# Nanobody design against a putative steroid Delta-isomerase from Microthrix

Target sequence: MGTTRWTTQVWAERRPGSVSVMSADPAAILSAVESYIKFFSTNDRAGYLSLFADDAWVEDPVGSPKHQGLDAIGAFWDGSRELAPEIELRLIKVNVCGGEVAFLMEIRPMLGDQQMVMTAIDVMTFDDDARVTTLRAYFDMSEMRLADD

Starting nanobody, numbered sequentially like the target rather than by an antibody scheme: QVQLVESGGGSVQAGGSLRLSCAASGNLSDFQLMGWFRQGPGKEREGVASIIIADGRAYYTDSVKGRFTISQDNAKNTIYLQMNSLKPEDTAMYFCAGVRFPGPDDDLPGWLAYWGRGTQVTVSS

Here is the predicted structure of the unmutated complex.
Amino acid sequence: MGTTRWTTQVWAERRPGSVSVMSADPAAILSAVESYIKFFSTNDRAGYLSLFADDAWVEDPVGSPKHQGLDAIGAFWDGSRELAPEIELRLIKVNVCGGEVAFLMEIRPMLGDQQMVMTAIDVMTFDDDARVTTLRAYFDMSEMRLADD
Amino acid sequence: QVQLVESGGGSVQAGGSLRLSCAASGNLSDFQLMGWFRQGPGKEREGVASIIIADGRAYYTDSVKGRFTISQDNAKNTIYLQMNSLKPEDTAMYFCAGVRFPGPDDDLPGWLAYWGRGTQVTVSS
Repeated sequence: MGTTRWTTQVWAERRPGSVSVMSADPAAILSAVESYIKFFSTNDRAGYLSLFADDAWVEDPVGSPKHQGLDAIGAFWDGSRELAPEIELRLIKVNVCGGEVAFLMEIRPMLGDQQMVMTAIDVMTFDDDARVTTLRAYFDMSEMRLADD
Repeated sequence: QVQLVESGGGSVQAGGSLRLSCAASGNLSDFQLMGWFRQGPGKEREGVASIIIADGRAYYTDSVKGRFTISQDNAKNTIYLQMNSLKPEDTAMYFCAGVRFPGPDDDLPGWLAYWGRGTQVTVSS
């Protein structure tokens, strides 16, 4: 019953893969964020949607209803582009942790010939192939302002 | 469903004034951002003016600065565009638009643009 038996039994009963890290490679996650910025900024709908897993959802902003699946995510894209066809994203800071990412960016839509700006924080989770499974966006529209040079 | 209805368009001589109204069928405070857009003959639609509903800050495209003023009246659930010193180049169909977050009971996608049907402004030289 002693310490030796407990230690031996614990090790013997452990299974391979008890440390299950079923997460995407951090470099692939960073590449996905860079692609997200690029496809969004270049108005590449097909590229943007290709970043998401088939059953992904987007909560943008947090507190609004989720856009579940590629059809809903695409509809959300279409709506945002109808109001602001030109939107530039600028990545400020990115942290990849534990198969997830949080990043701070500027969102810079055009109002006629004037560029506007606000900041947002996005958090993404990934499947094993580094496709986005969830996206949550945090921002406050009242922070929208004219972009300074 | 929230509806936006523009009014106040018409014909005016250069140098004249018009005031456009955009009445929302729901509470104006439900919108985060509202604005006016215009599309002239053979041109792409462009933003003209916007207003942040929470605090009333207004922004304008360069071609209308000093001549146009966007404002809101929360009691009437209406935004306005006061258009002074009108030029023939201001001739366009003017559209009201707004962006709101859906409430927890909405089935619609988030961040959805709402558009009015437009009101025509014609400025004669």

All structures here are models, and the effects on binding are computed estimates that have not been tested by experiment.

## 1. F101A

The first round replaced the nanobody's Phe101, a CDR3 residue that rested against the target's Pro61 and Phe139. Predicted binding was much weaker, and the starting design remained the current lead. The alanine variant could not be placed reliably on the target. Its methyl group was probably too short to cover the nonpolar surface that the ring had reached.

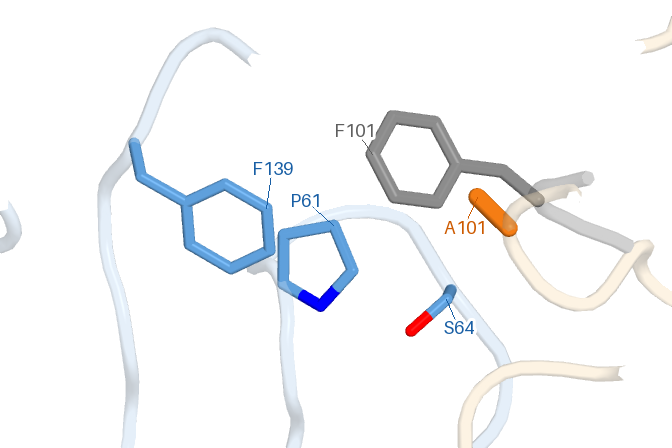
F101A near the target's Pro61, Ser64 and Phe139, with the old side chain in gray, the new one in orange and target residues in blue. In every panel, a dashed line is a polar contact in that particular model; the discussion ignores those that don't recur across predictions.

## 2. R57Y and F101M

In CDR2, Arg57 hydrogen-bonded to the backbone of the target's Ser142 and Met144. It became tyrosine, while Phe101, on the target's Pro61 and Phe139, became methionine. The pair ranked better, and both edits were carried forward.

Tyr57 lay against the target's Arg145, and Met101 kept the contact with Pro61. The nanobody's Asp55 gained a salt bridge to Arg145, while its Tyr59 lost contact with that arginine and picked up the target's Leu111. Removing a positive charge beside Arg145 may have helped, though this round could not separate the two edits.

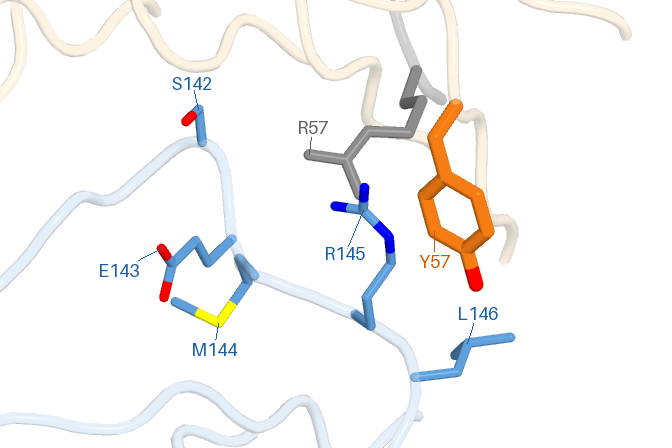
R57Y beside target residues Ser142 through Leu146.

## 3. Y57R

Tyr57, which lay on the target's Arg145, was returned to arginine with Met101 left in place. The predicted effect was strongly negative, and the edit was dropped. No dependable complex emerged, so the methionine alone had not been enough for the previous gain. An aromatic ring can stack against an arginine side chain, whereas a second arginine may repel it.

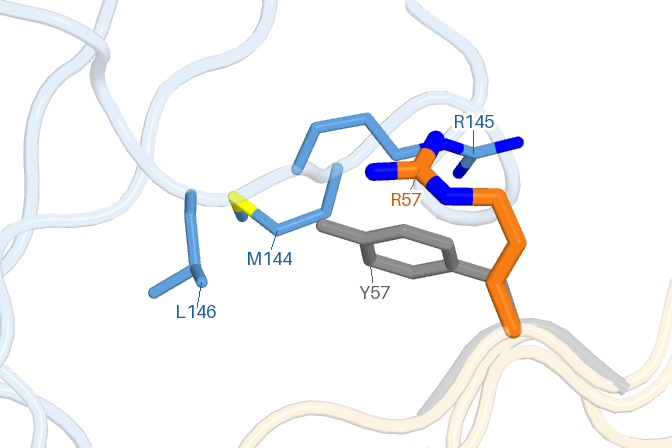
Y57R with the target's Met144, Arg145 and Leu146.

## 4. Y57Q

This round exchanged the same tyrosine, the partner of target Arg145, for glutamine. The variant ranked far worse than the current lead, and its position on the target was uncertain. Glutamine is neutral, so avoiding a positive charge was evidently insufficient. The broad face of the ring probably mattered too.

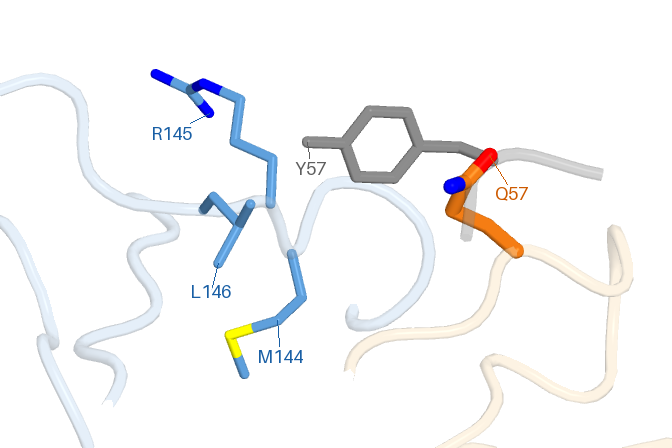
Y57Q alongside target residues Met144, Arg145 and Leu146.

## 5. Y57S and P102V

Serine replaced Tyr57 at the target's Arg145, and valine replaced CDR3 Pro102, which touched the target's Ser64. Predicted affinity was much lower, and neither edit was kept. The model gave no trustworthy binding geometry. Losing the ring could have been enough, but removing proline may also have loosened CDR3.

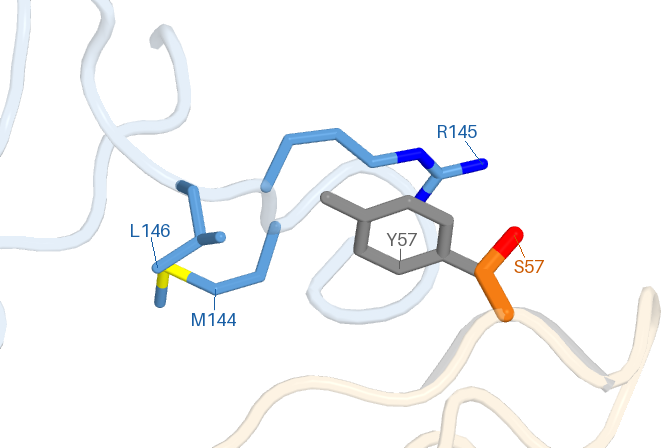
Y57S near Met144, Arg145 and Leu146 of the target.

## 6. I52V

CDR2 Ile52 sat against Ser142, in a helix of the target, and was shortened to valine. This design was predicted to bind more tightly and became the current lead.

Val52 still touched Ser142. Elsewhere, the nanobody's Thr61 gained contact with the target's Gly112, and its Pro102 with the target's Pro61. Trimming one carbon may have let the nanobody settle closer while preserving a branched, nonpolar contact.

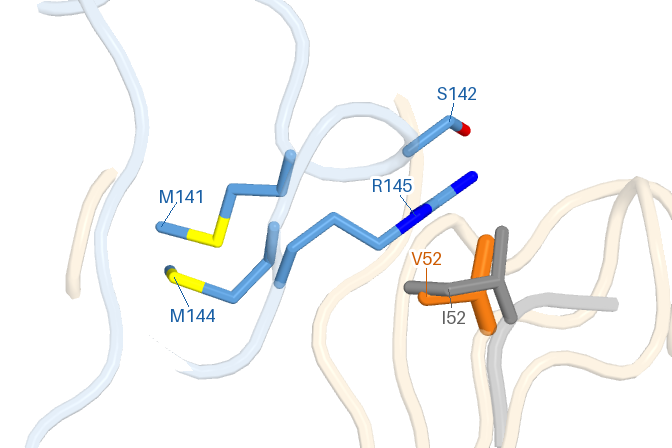
I52V among the target's Met141, Ser142, Met144 and Arg145.

## 7. D55S

Asp55 in CDR2 formed the salt bridge with the target's Arg145 and was changed to serine. Predicted binding became far weaker, so the aspartate stayed. The variant had no well-defined placement. Serine can form hydrogen bonds but carries no negative charge, which suggested that the ion pair helped anchor CDR2.

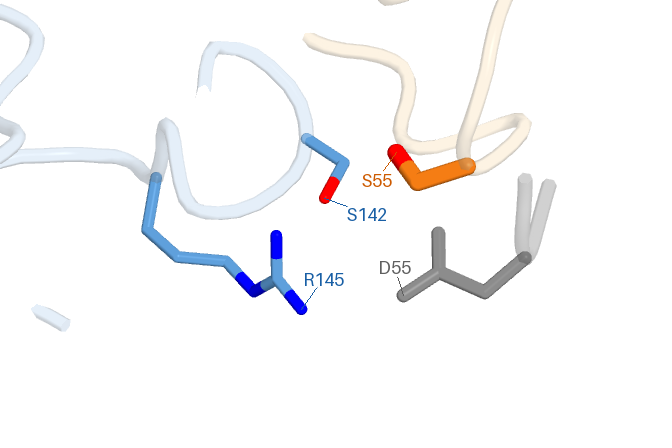
D55S with target residues Ser142 and Arg145.

## 8. L28I and Y57K

Leu28 in CDR1, which had no consistent contact with the target, became isoleucine, and Tyr57, on the target's Arg145, became lysine. The combination ranked far worse and was set aside. Its docking was unreliable. Lysine both removed the ring and put a positive charge near Arg145, making it the likelier cause, although L28I was not examined alone.

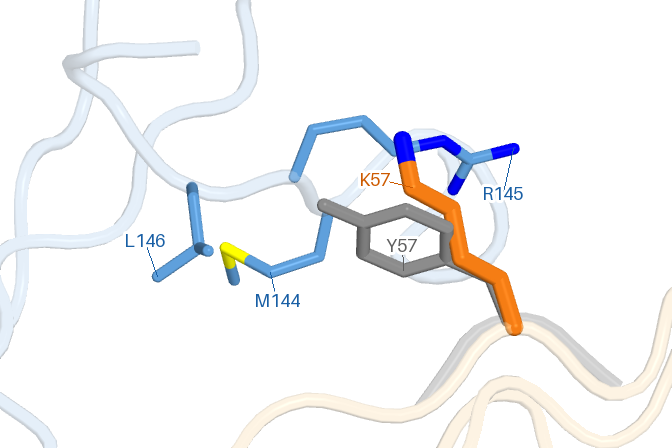
Y57K next to the target's Met144, Arg145 and Leu146.

## 9. Y59D

CDR2 Tyr59 covered the target's Leu111 and Met116, both in strands, and Leu146 in a loop. Changing it to aspartate had a large negative predicted effect, leaving the current lead unchanged. The complex could not be modeled with confidence. A short, charged side chain was probably a poor match for this hydrophobic patch, covering little of it and being costly to bury.

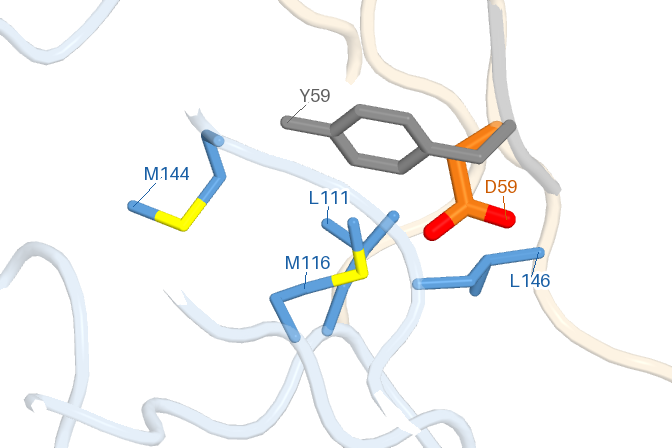
Y59D at the target's Leu111, Met116, Met144 and Leu146.

## 10. A54T and D55Y

Two CDR2 neighbors changed together. Ala54, which only grazed the target's Ser142, became threonine, and Asp55, paired with the target's Arg145, became tyrosine. The variant was predicted to bind much more weakly and was discarded. It found no convincing orientation. As with serine at position 55, loss of the salt bridge was a plausible cause, while the threonine's share remained unknown.

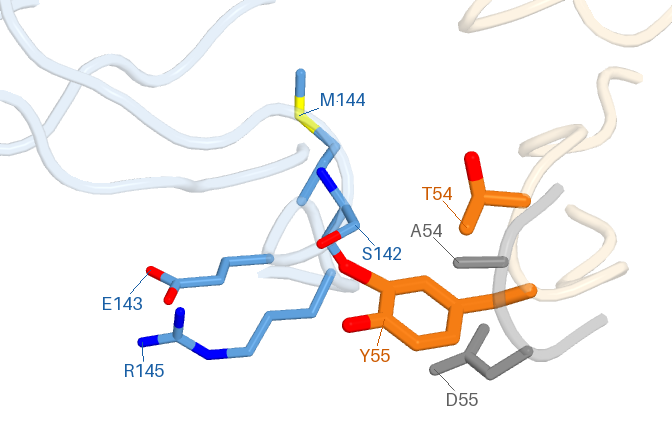
D55Y and A54T beside the target's Ser142, Glu143, Met144 and Arg145.

## 11. V52H

Histidine took the place of Val52 against the target's Ser142. Predicted affinity was far lower, and valine was retained. The model did not settle on a reliable complex. A bulky, polar ring probably fitted badly in a space where even isoleucine had ranked below valine.

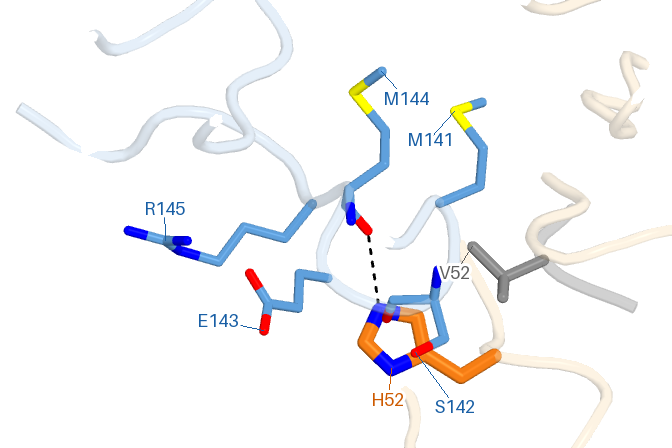
V52H near target residues Met141 through Arg145.

## 12. S50D and Y57V

CDR2 Ser50, in marginal contact with the target's Leu111, became aspartate, while Tyr57, on the target's Arg145, became valine. The result ranked far worse, and neither edit went forward. With the placement uncertain, two explanations remained open: aspartate brought charge toward a hydrophobic residue, and valine lacked the flat surface that seemed to suit Arg145.

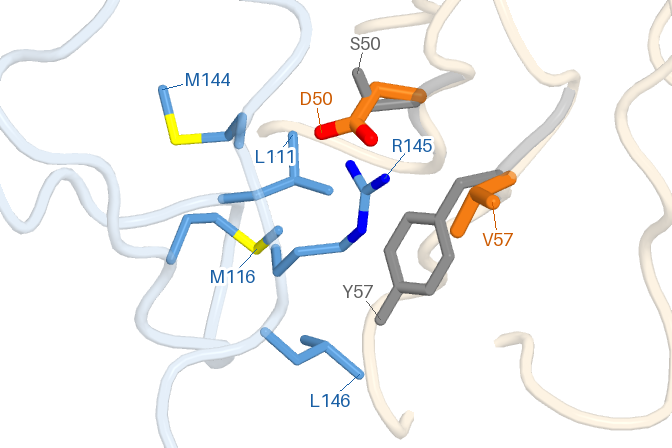
S50D and Y57V with the target's Leu111, Met116, Met144, Arg145 and Leu146.

## 13. Y59W and L112N

Tyr59, on the target's Leu111, Met116 and Leu146, became tryptophan. In CDR3, Leu112, which touched the target's Gly79, became asparagine. Predicted binding was stronger, and both edits entered the current lead.

Trp59 kept all three partners and also reached the target's Met144, whereas Asn112 made no lasting contact. The nanobody's Tyr57 gained a hydrogen bond to the target's Asp149, and its Thr61 traded contacts with the target's Leu111 and Gly112 for a hydrogen bond to Asp113. The larger ring plausibly covered the hydrophobic patch better, but its contribution was not separated from that of L112N.

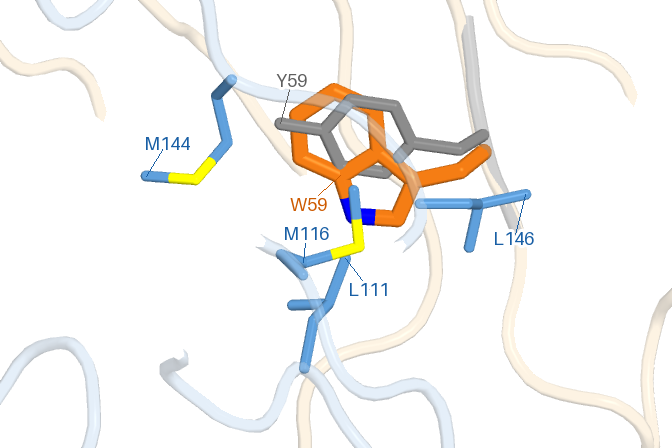
Y59W against the target's Leu111, Met116, Met144 and Leu146.

## 14. S50G

Ser50, which only brushed the target's Leu111, was reduced to glycine. The predicted effect was positive, and the edit was adopted.

Gly50 had no persistent target contact, and the nanobody's Trp111 lost a hydrogen bond to the target's Asp60, so the contacts did not explain the gain. Removing the side chain may have made room for nearby residues such as Trp59.

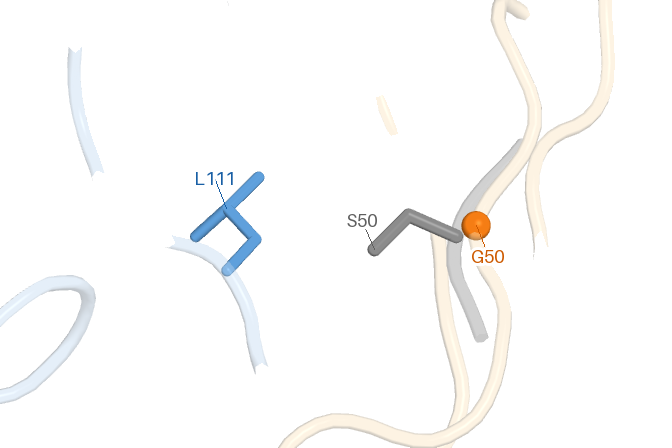
S50G near the target's Leu111.

## 15. L33V

Leu33 in CDR1 touched the target's Met141 and Met144 and was replaced by valine. Predicted affinity was essentially unchanged, and the current lead kept its leucine. Val33 held on to Met141 but no longer reached Met144. That contact appeared dispensable, perhaps because the nanobody's Trp111 also covered Met144.

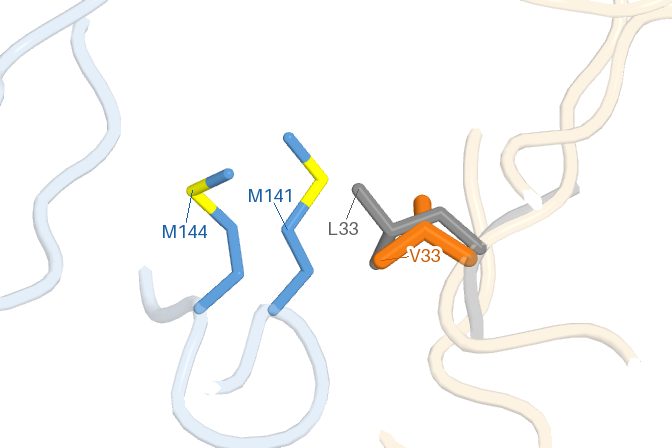
L33V with target residues Met141 and Met144.

## 16. V52G

Val52, resting on the target's Ser142, was changed to glycine. The variant was predicted to bind more weakly and was not kept. Gly52 had no stable contact with the target. Together with the isoleucine and histidine results, this suggested a small space that was best filled by a compact side chain.

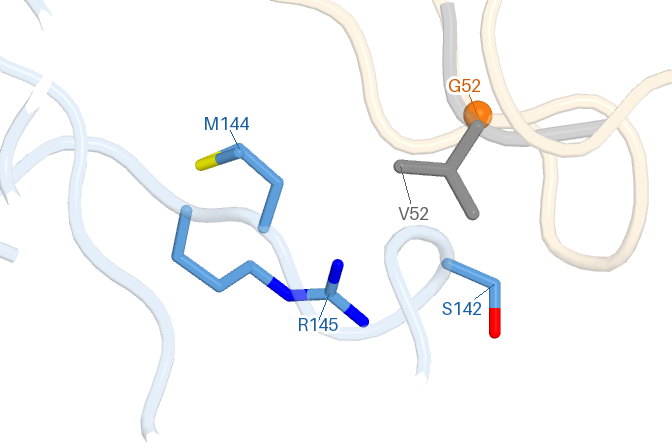
V52G beside the target's Ser142, Met144 and Arg145.

## 17. V52L and Y57R

Leucine replaced Val52 at the target's Ser142. Arginine replaced Tyr57, which lay on the target's Arg145 and hydrogen-bonded to the backbone of Leu146. The pair ranked far worse than the current lead and was rejected.

Leu52 contacted the target's Met116 and Leu146 instead of Ser142, and Arg57 only skimmed Leu146. In CDR1, Gln32 lost its hydrogen bond to the target's Asp140, and Leu33 lost both methionine contacts. The nanobody appeared to have shifted on the target. Either edit could have contributed, though Y57R alone had already been very unfavorable in round 3.

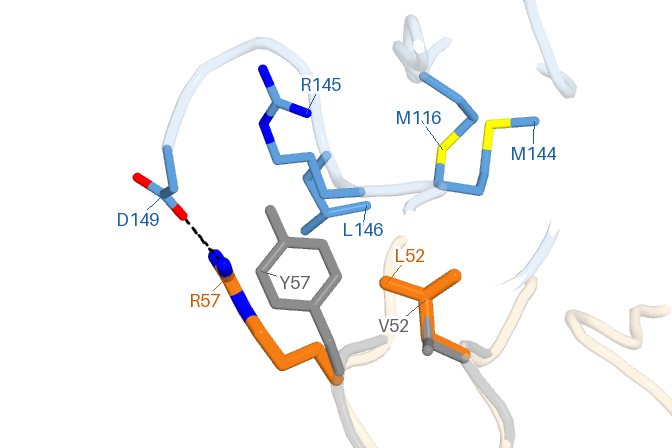
Y57R and V52L with the target's Met116, Met144, Arg145, Leu146 and Asp149.

## The resulting design

The best design came from round 14 and carried S50G, I52V, R57Y, Y59W, F101M and L112N. It ranked far better than the starting nanobody, and its interface was modeled with confidence.

Final sequence: QVQLVESGGGSVQAGGSLRLSCAASGNLSDFQLMGWFRQGPGKEREGVAGIVIADGYAWYTDSVKGRFTISQDNAKNTIYLQMNSLKPEDTAMYFCAGVRMPGPDDDLPGWNAYWGRGTQVTVSS

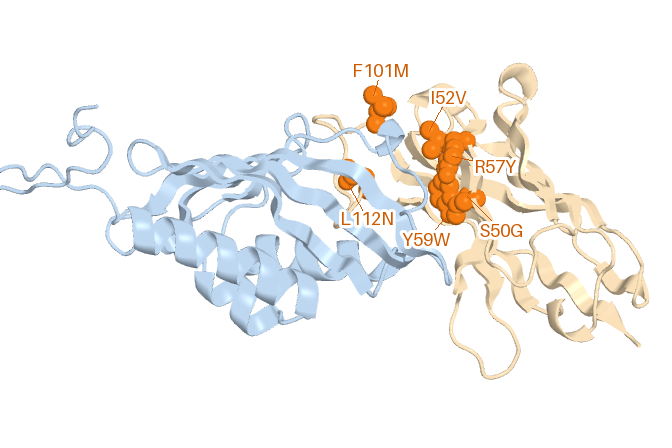
The final complex, with the target in pale blue, the nanobody in pale orange and the side chains that differ from the start as orange spheres.

## What the predictions favor

The clearest preferences lay in CDR2. At the target's Arg145, the predictions favored a negative charge at nanobody position 55 and tyrosine at 57. Every variant that gave up either ranked far worse. The target's Leu111, Met116 and Leu146 suited a large aromatic at 59, with tryptophan in the best design. Position 52 favored compact valine against the target's Ser142, and position 50 did better as glycine than as serine.

Nonpolar residues supplied much of the remaining interface. The nanobody's Trp111 lay among the target's Ser80, Leu83, Ile107, Pro109, Met141 and Met144, while framework Phe37 and Trp115 also covered Leu83. Framework residues 60 to 62 hydrogen-bonded to the target's Asp113 and Gln114. None of these nanobody residues was varied, so their importance was inferred only from contacts. Position 33 accepted leucine or valine, and position 101 tolerated methionine alongside Tyr57, although Met101 was not among the final design's contacts.

The predictions argued against positive or nonaromatic side chains at 57, loss of the charge at 55, aspartate at 59, a bulky or absent side chain at 52, and alanine at 101.